# Greasy in the middle, charged at the edges: a small binder on an ABC domain

Some protein surfaces ask a binder for two kinds of chemistry at once. This one has a broad hydrophobic patch, built from isoleucines, leucines, a phenylalanine and a methionine, with lysines and arginines around it. A binder has to bury enough greasy surface to fill the patch, yet still offer something suitable to the positive charges and to the polar groups between them.

The target is an ATP-binding cassette domain-containing protein from Enterococcus faecium. Proteins of this family typically use ATP to drive transport across membranes. The binder is a 64-residue miniprotein whose strands carry most of the contact. Structures and outcomes alike are computed: each change in binding described here is predicted, not measured, and whether any design really binds is unknown.

Target sequence: MKICSNEKIAIVGASGSGKSTLLKIISCLYKPTSGEIYYDYLNVKDVRLHDLREHIGIVLQENVLFNGTFKENILMGRKYSDEEIMESIKVANLEELLSSFPLGLETRISESGHNLSGGQRQKTSIARTIISDPKIIFMDEPTSALDNISEKIVMNNLFKVCSTMIVVAHRLSMIQHFHKIIVMDHGRIVAIGTHRELIENSFYYKKLYEKNEKE

Starting binder sequence: MEYYFDIEGAESAMAVKADSLVFLFAMVDDDLYLKIVPDPDGSLTKEDMKEEMEEFVEEIEEER

Computed backbone of the complex, before any changes:
């Protein structure tokens, strides 16, 4: 009997179906307190959600960096050792960027992040998320701005270090490494399986994959 | 939509129904586990999701 621990799951499909699903999950996990929750119920619910959030990491497609140092953008007010910070930087393939900074970790980043490329912003968001060693990580196109070499490095690192990983993917270049692929169209499940199973058994997935290769 | 359950063996248990998927979150022995259950026609009831969660927690306990 298989449990979901260590599973690497991709959600793919047209028309933003996986992204919509991911946003709905995020909304439930980070829902603000309603004004009519009973005292006892509210306390239990708030504790449950807080515990869940501590084990969950989320990487969004739009990566917002804040005014502050590079280190502050990774830590986000949390306390981690320098070794933990450097490990997150290594996993996110940011060591070369860090070495290019005259002030290293203390280099200042603007809120727009305009002194960083889109790919460098994506990698910084990944480092921010993985530093807490989350049990479950949800990602929305986490490597969309990376070149193929950088994508391979970052994704291989993530597959190695993350326990459970759910990725909404538009690019299918690394899709064969996922344990399970959920193919969705307009919020409906079209097929589920490994890449090999889906190529042989799903005409919809085969066309989606072939279109992605031509691009 | 989220649903909370009191499940034997789990410190907390929550299901999130999002589109045609049901995400089962279970806290067991201070670890968080996730199972994704397909619901292609949207027919899973709260009682069905509770049964899925009970089975999931049993699976977690068997693997530990």
């Amino acid at each position: 009997m298989k449990i979901c621990s260590n599973e690497k799951i991709a959600i793919v499909g047209a028309s933003g179906s996986g992204k919509s699903t991911l946003l709905k999950i995020i909304s439930c996990l980070y829902k603000p307190t309603s004004g009519e929750i009973y005292y006892d119920y509210l306390n239990v619910k708030d504790v449950r959600l807080h515990d869940l959030r501590e084990h969950i990491g989320i990487v969004l497609q739009e990566n917002v960096l804040f005014n502050g140092t590079f280190k502050e953008n990774i830590l986000m007010g949390r306390k981690y050792s320098d070794e933990e910070i450097m490990e997150s930087i290594k996993v996110a393939n940011l060591e070369e960027l860090l070495s290019s900074f005259p002030l290293g970790l203390e280099t200042r980043i603007s809120e727009s992040g305009h002194n960083l490329s889109g790919g460098q912003r994506q990698k910084t968001s990944i480092a921010r998320t993985i530093i807490s060693d989350p049990k479950i990580i949800f990602m929305d196109e986490p490597t969309s701005a990376l070149d193929n070499i950088s994508e391979k490095i970052v994704m291989n690192n993530l597959f190695k270090v993350c326990s459970t990983m759910i990725v909404v993917a538009h690019r299918l270049s690394m899709i064969q490494h996922f344990h399970k692929i959920i193919v969705m169209d307009h919020g409906r499940i079209v097929a589920i399986g490994t890449h090999r199973e889906l190529i042989e058994n799903s005409f919809y997935y085969k066309k989606l994959y072939e279109k992605n290769e031509k691009e | 939509m989220e649903y909370y359950f009191d499940i034997e063996g789990a410190e907390s248990a929550m299901a999130v129904k999002a589109d045609s998927l049901v995400f089962l979150f279970a806290m067991v022995d201070d670890d968080l586990y996730l199972k994704i259950v397909p619901d292609p026609d949207g027919s899973l009831t709260k009682e069905d999701m509770k049964e899925e969660m009970e089975e999931f927690v049993e699976e977690i306990e068997e693997e530990r």

At the outset, binder residues L21, F23, F25, L32, L34 and I36 cover the greasy center of the site, which includes the target's I25, I56, I136, F138, I182 and M184. Binder acids sit near the rim: E2 pairs with the target's K31, D19 with K24 and D31 with K135. Each design below changes one or two residues of the parent sequence, meaning the best design so far.

## The G187 loop and the central strands

What happens if two tyrosines enter at once? The first design combines V16Y + S20Y. V16, on strand 2, rests against the target's I25 and C28. S20, in the loop that follows, bonds to G187 through both its backbone and its side chain, and lies against R188 and I189. The predicted effect is strongly negative, and the parent sequence stands. The model no longer settles on a docked arrangement, so there are no new contacts to read. Tyrosine is much larger than either original residue, and crowding is a plausible reason, though the two mutations can't be separated.

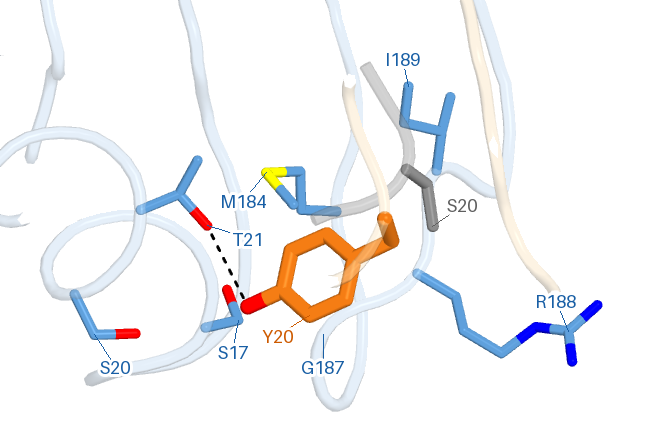
Close-up of S20Y, with the old side chain in gray, the new one in orange and target residues in blue, including T21, G187, R188 and I189. Each close-up shows one of several predicted models, with close polar atoms joined by dashes; some don't hold up in repeat predictions, and the text doesn't count them.

Can a center-strand leucine give way to something more polar? This design is L32T + E59Y. L32, on strand 4, touches the target's L52, H55, I56 and I136, while E59, on the binder's helix, only grazes K2 and I3. The calculation strongly disfavors the pair, and the parent sequence is kept. Again no reliable docked arrangement emerges. Threonine is smaller and more polar than leucine, which probably suits this greasy spot poorly, but E59Y may share the blame.

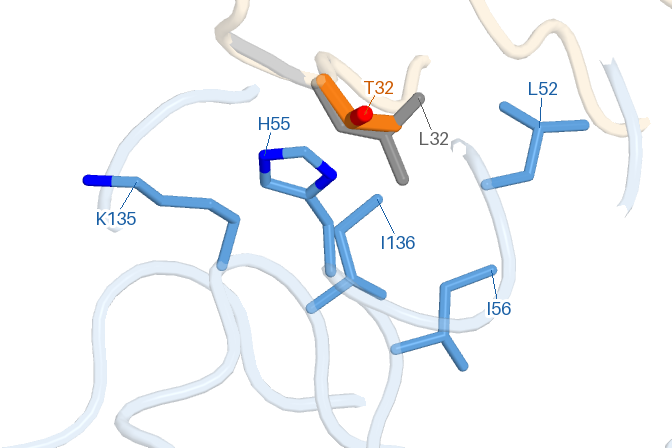
Close-up of L32T, laid onto the earlier design's pose, with target residues L52, H55, I56, K135 and I136.

What about a charge in the same strand, with a large aromatic ring on its neighbor? S12W + L34D tests both. S12, on strand 2, lies against the target's R48, and L34, on strand 4, covers I136 and I166. Predicted binding is far weaker, so neither mutation is carried forward. The docked arrangement is lost here too. An aspartate facing two isoleucines would have to give up water for greasy surroundings, a likely cost, although S12W is not tested apart from it.

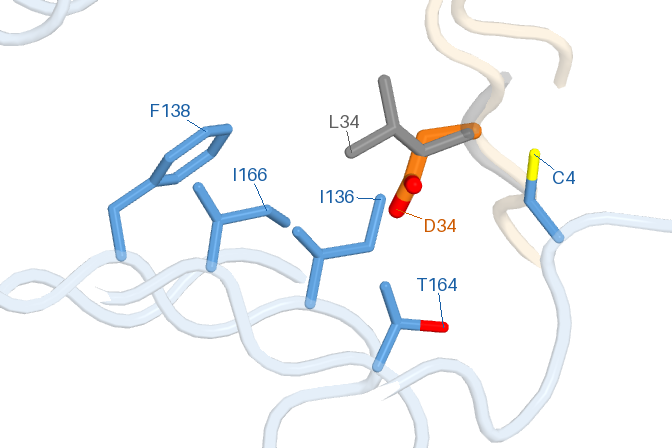
Close-up of L34D, laid onto the earlier design's pose, with target residues C4, I136, F138, T164 and I166.

Would a gentler change at position 32 be tolerated? L32V + P38F keeps that side chain hydrophobic but shortens it, and replaces P38, which touches the target's I192 from the end of strand 4, with a bulky ring. The predicted effect is strongly negative once more, and the parent sequence is unchanged. With no dependable pose, the contacts can't say which mutation matters. Valine may simply be too short to cover what leucine covers.

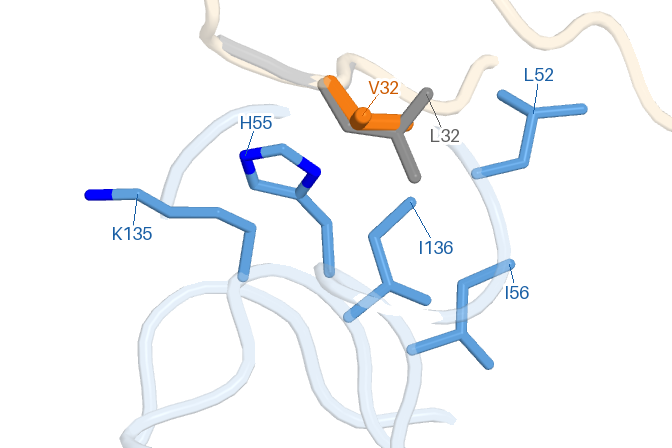
Close-up of L32V, laid onto the earlier design's pose, with target residues L52, H55, I56, K135 and I136.

## The outer strand near K31, K45 and R48

Does the binder need its acid at position 2? E2V + D30E removes one acid and lengthens another. E2, on strand 1, touches the target's C28 and forms a salt bridge with K31. D30, in a loop, uses its backbone to hydrogen-bond H55. Predicted binding is about the same, so the parent sequence keeps E2 and D30. V2 still meets C28 but has no salt bridge, and E30 keeps the backbone bond. Elsewhere A18 gains I25 and F23 loses T21. Perhaps a surface salt bridge like this one adds little, as its charges must shed water to pair.

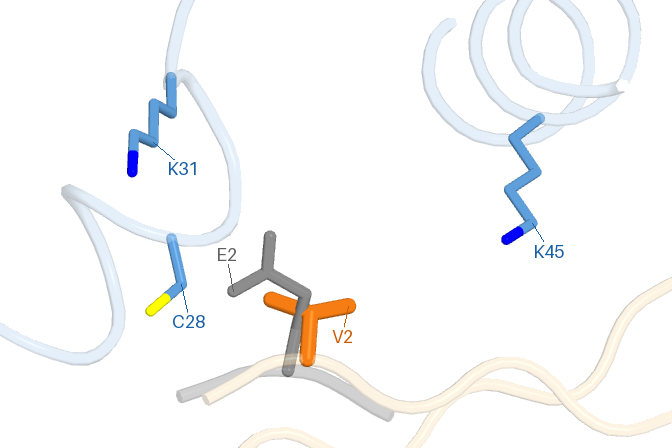
Close-up of E2V, with target residues C28, K31 and K45.

What if the outer strand becomes greasier and its neighbor acidic? The design is Y4L + S12E. Y4, on strand 1, rests against the target's K45, and S12 against R48. This time the calculation favors the change: predicted binding is stronger, and both mutations enter the parent sequence. The contacts don't readily explain why. L4 has no lasting contact with the target, while E12 reaches L52 but sits near D51, another negative charge. L32 gains K135, and F23 loses T21. An acid may suit the generally basic surroundings, but the credit can't be divided between the two mutations.

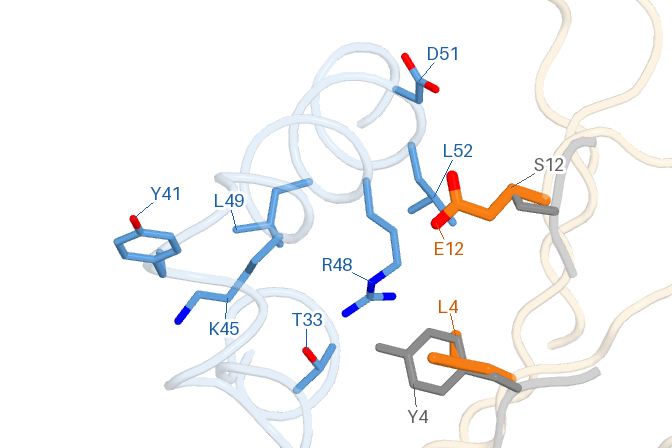
Close-up of Y4L and S12E, with target residues T33, Y41, K45, R48, L49, D51 and L52.

## The greasy center

Can the middle of strand 3 take new aromatic rings? F25Y + M27F tries it. In the current parent, F25 fills a pocket lined by the target's L29, I56, I136 and F138, and M27 lies against H55. Predicted binding is much weaker, and the parent sequence stays put. The model finds no trustworthy placement for the binder. F25Y adds a polar hydroxyl to an otherwise hydrophobic pocket, a reasonable suspect, but M27F changes shape nearby and can't be ruled out.

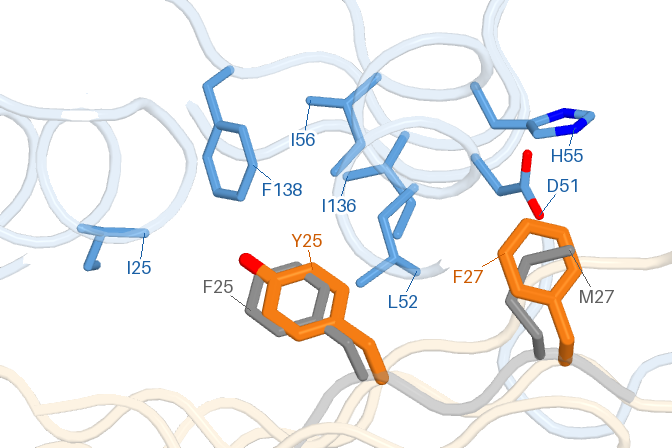
Close-up of F25Y and M27F, with target residues I25, D51, L52, H55, I56, I136 and F138.

How does the start of the same strand respond? L21Y + E59K puts a tyrosine where L21 covers the target's I182, M184 and I189, and reverses the charge of E59, which just brushes K2. The calculation strongly disfavors this design, and nothing is adopted. The docked pose is lost. The larger, more polar tyrosine may not fit where leucine does, while K59 would bring a positive charge toward K2; the result doesn't tell them apart.

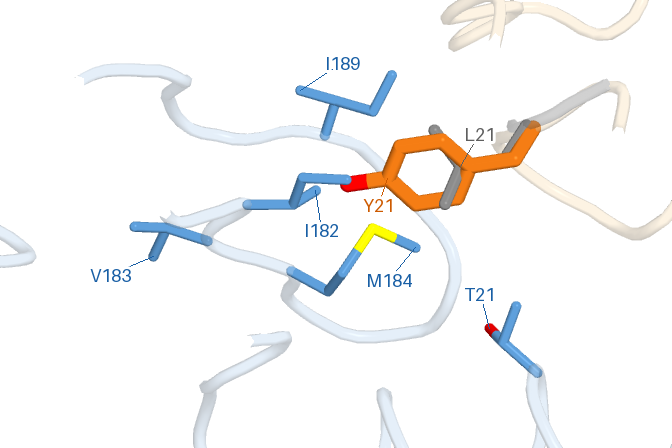
Close-up of L21Y, laid onto the earlier design's pose, with target residues T21, I182, V183, M184 and I189.

## The loop by T21 and K24, and strand 2

Does the length of an acidic side chain matter in the loop? D19E is made alone. D19 hydrogen-bonds the target's T21, forms a salt bridge with K24, and also touches G187. The predicted effect is close to neutral, so D19 remains in the parent sequence. E19 keeps the salt bridge and the bond to T21, and adds one to S20, though it no longer rests against T21. F23 regains T21 while F25 loses L29. Both side chains carry the same charge, which probably explains why they serve about equally well.

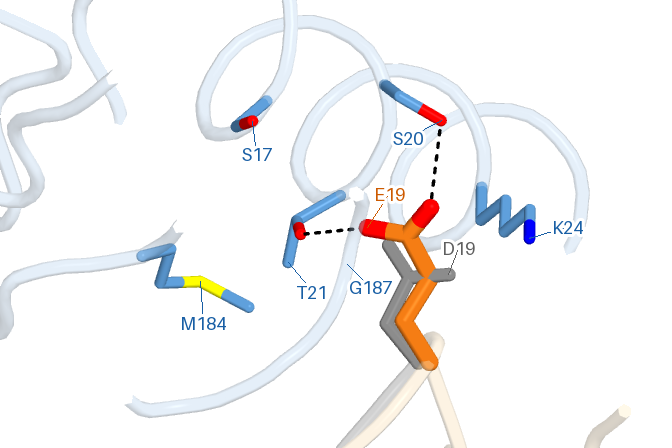
Close-up of D19E, with target residues S17, S20, T21, K24, M184 and G187.

Is one greasy side chain as good as another on strand 2? M14L, again a single mutation, tests a position where methionine touches the target's L52. The predicted effect is positive, and L14 joins the parent sequence. L14 touches both L49 and L52. At the same time E2 regains C28 and now pairs with K45, while E12 lets go of L52. Leucine is as hydrophobic as the methionine but less floppy, which may help it hold its place against the two target leucines.

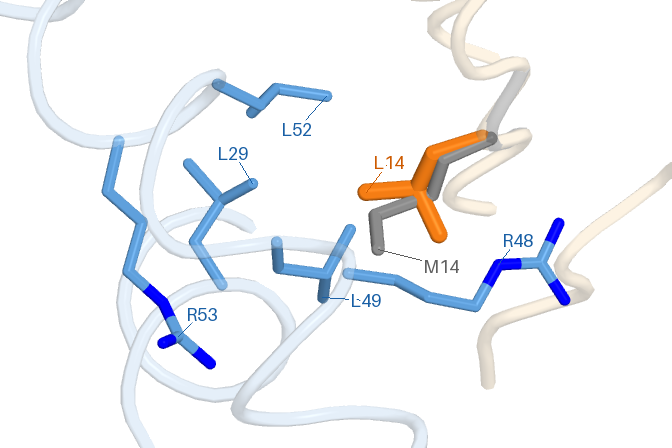
Close-up of M14L, with target residues L29, R48, L49, L52 and R53.

What is the side chain of S20 worth? S20A + K35Q removes its hydroxyl and, on strand 4, swaps a lysine that skims the target's K2 for a neutral glutamine. S20 at this stage bonds to G187 through backbone and side chain, and touches I189. Predicted binding is stronger, and both mutations are carried forward. A20 keeps the backbone pairing with G187 and the contact with I189, giving up only the side-chain bond. Q35 now rests against K2, and F23 loses T21. Removing a positive charge beside K2 may ease repulsion, but the design doesn't show how much each mutation contributes.

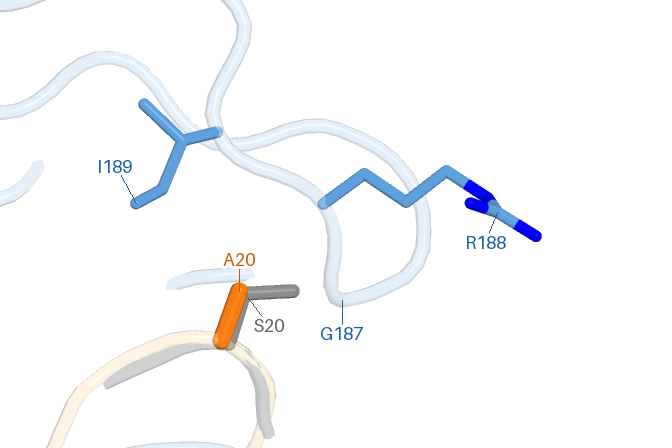
Close-up of S20A, with target residues G187, R188 and I189.

## Strand 2 and the basic rim

Would an arginine work at position 14, with methionine at 32? L14R + L32M starts from L14 against the target's L49 and L52, and L32 against L52, H55, I56 and I136. Predicted binding falls sharply, and the parent sequence keeps both leucines. R14 still reaches L52 but lies close to R48, so repulsion between like charges is a likely contributor. M32 loses I56 and picks up K135. Nearby, E2 loses both C28 and its salt bridge with K45, and L4 leaves R48. Small gains, Y33 with S5 and L34 with T164, don't make up for this in the prediction.

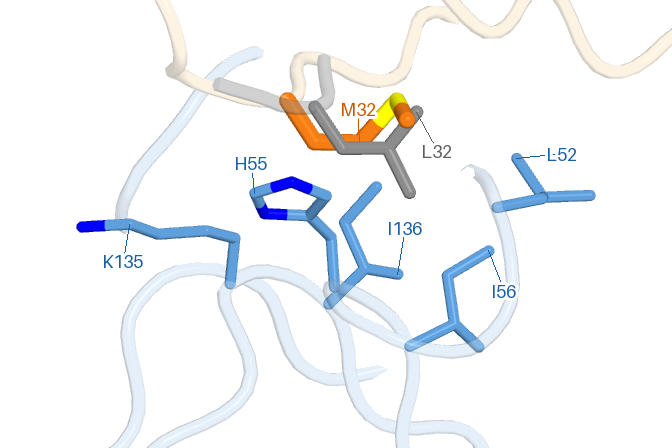
Close-up of L32M, with target residues L52, H55, I56, K135 and I136.

Does position 2 behave the same way in the newer parent? E2V returns, now with E63P near the end of the binder's helix. E2 touches the target's C28 and pairs with K45; E63 has no lasting contact. The predicted effect is strongly negative, so E2 and E63 stay. V2 keeps C28 but not the salt bridge. L4 loses R48 and L49, and D6 loses its salt bridge with R48, while V16 gains I25 and A18 gains K24. Losing negative charge near K45 may matter more in this context, yet the earlier E2V design came out even. P63 touches nothing on the target, so the contacts leave its part open.

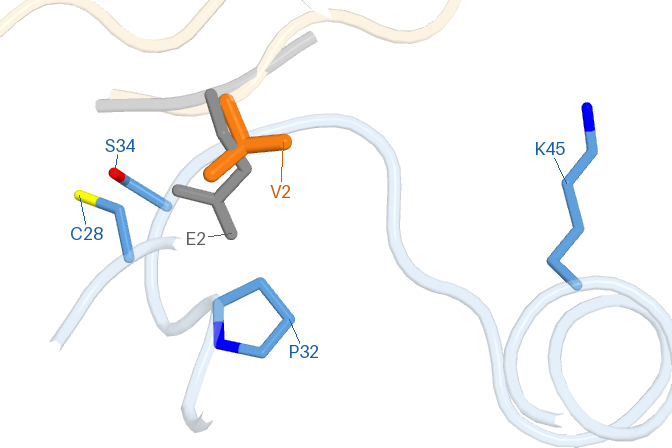
Close-up of E2V, with target residues C28, P32, S34 and K45.

## Fine shape on the inner strands

Can isoleucine stand in for leucine at position 34? L34I + D39A pairs that subtle swap with the loss of an acid that only skims the target's I189. L34 itself covers I136 and I166. The calculation disfavors the design, though less severely than many others, and the parent sequence is retained. I34 gains a backbone bond with S5 and touches S5, I136 and T164, but drops I166. A39 still skims I189. The two side chains are equally greasy but differ in shape, so fit is the likelier issue, with D39A not excluded.

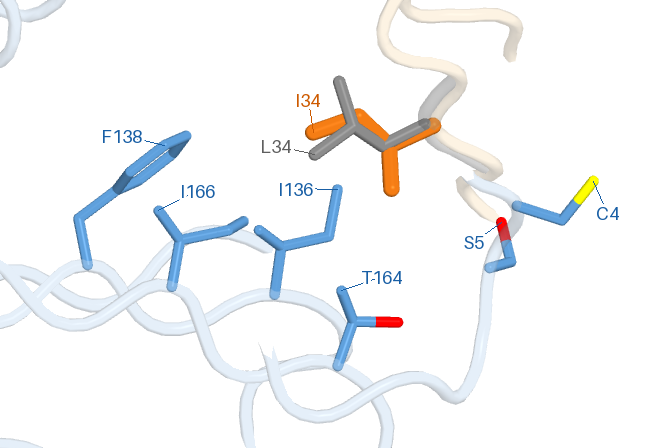
Close-up of L34I, with target residues C4, S5, I136, F138, T164 and I166.

How much can one methyl group matter? A18G, made alone, removes it from strand 2, where A18 rests against the target's T21. Predicted binding is far weaker, and A18 stays. G18 makes only slight contact with K24. D19 loses its hydrogen bond and its contact with T21, and L4 loses L49, while E12 gains L52, L14 gains C28 and V16 gains I25. Glycine is more flexible as well as smaller, which may loosen the strand and the loop beside it.

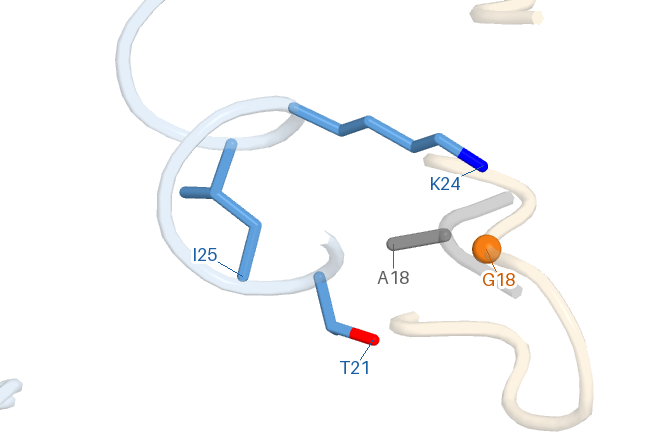
Close-up of A18G, with target residues T21, K24 and I25.

## The design that remains

The best sequence overall carries Y4L, S12E, M14L, S20A and K35Q, and its predicted binding is far stronger than that of the starting design. In its modelled complex, E12 forms a salt bridge with the target's R48, and L4 touches R48 and L49.

Final binder sequence: MEYLFDIEGAEEALAVKADALVFLFAMVDDDLYLQIVPDPDGSLTKEDMKEEMEEFVEEIEEER

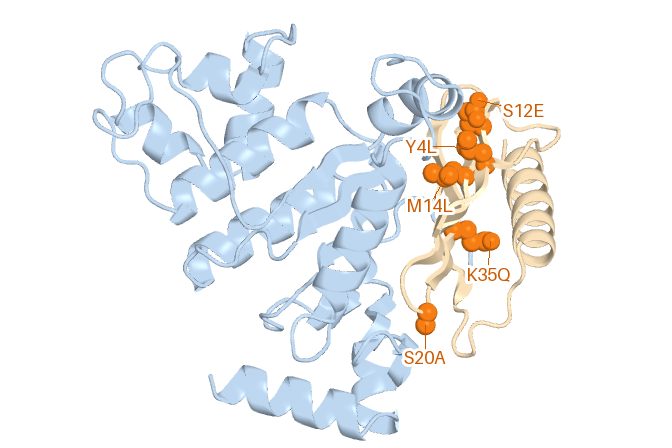
The whole final complex, with the target in pale blue, the binder in pale orange and the side chains that differ from the start as orange spheres.

## What this target wants from a binder

The predictions favor a hydrophobic center on strands 3 and 4. L21, F25, L32 and L34 meet the target's greasy patch, and every replacement tried there is disfavored, including the conservative L32V, L32M and L34I. All of those came with a second mutation, so the warning is consistent rather than proven: avoid polar or charged groups here, and don't assume that a similar greasy side chain will fit.

Strand 2 needs more careful sizing. Leucine at 14 is favored over methionine in a clean comparison, and arginine there risks repulsion from R48. Alanine at 18 is clearly favored over glycine; larger side chains are untested.

In the loop, an acid at 19 suits T21 and K24, and aspartate and glutamate look interchangeable. Position 20 seems to want a small residue that keeps its backbone pairing with G187, since alanine appears in a favored pair and tyrosine in a disfavored one.

Around the basic rim, the predictions lean toward acidic or neutral side chains: glutamate at 12 near R48 and glutamine at 35 near K2, each favored alongside another mutation. E2 is less certain, because its loss is neutral in one design and costly in another. The safest reading is to keep the center greasy and closely fitted, keep the G187 loop small, and avoid adding positive charge beside the target's own.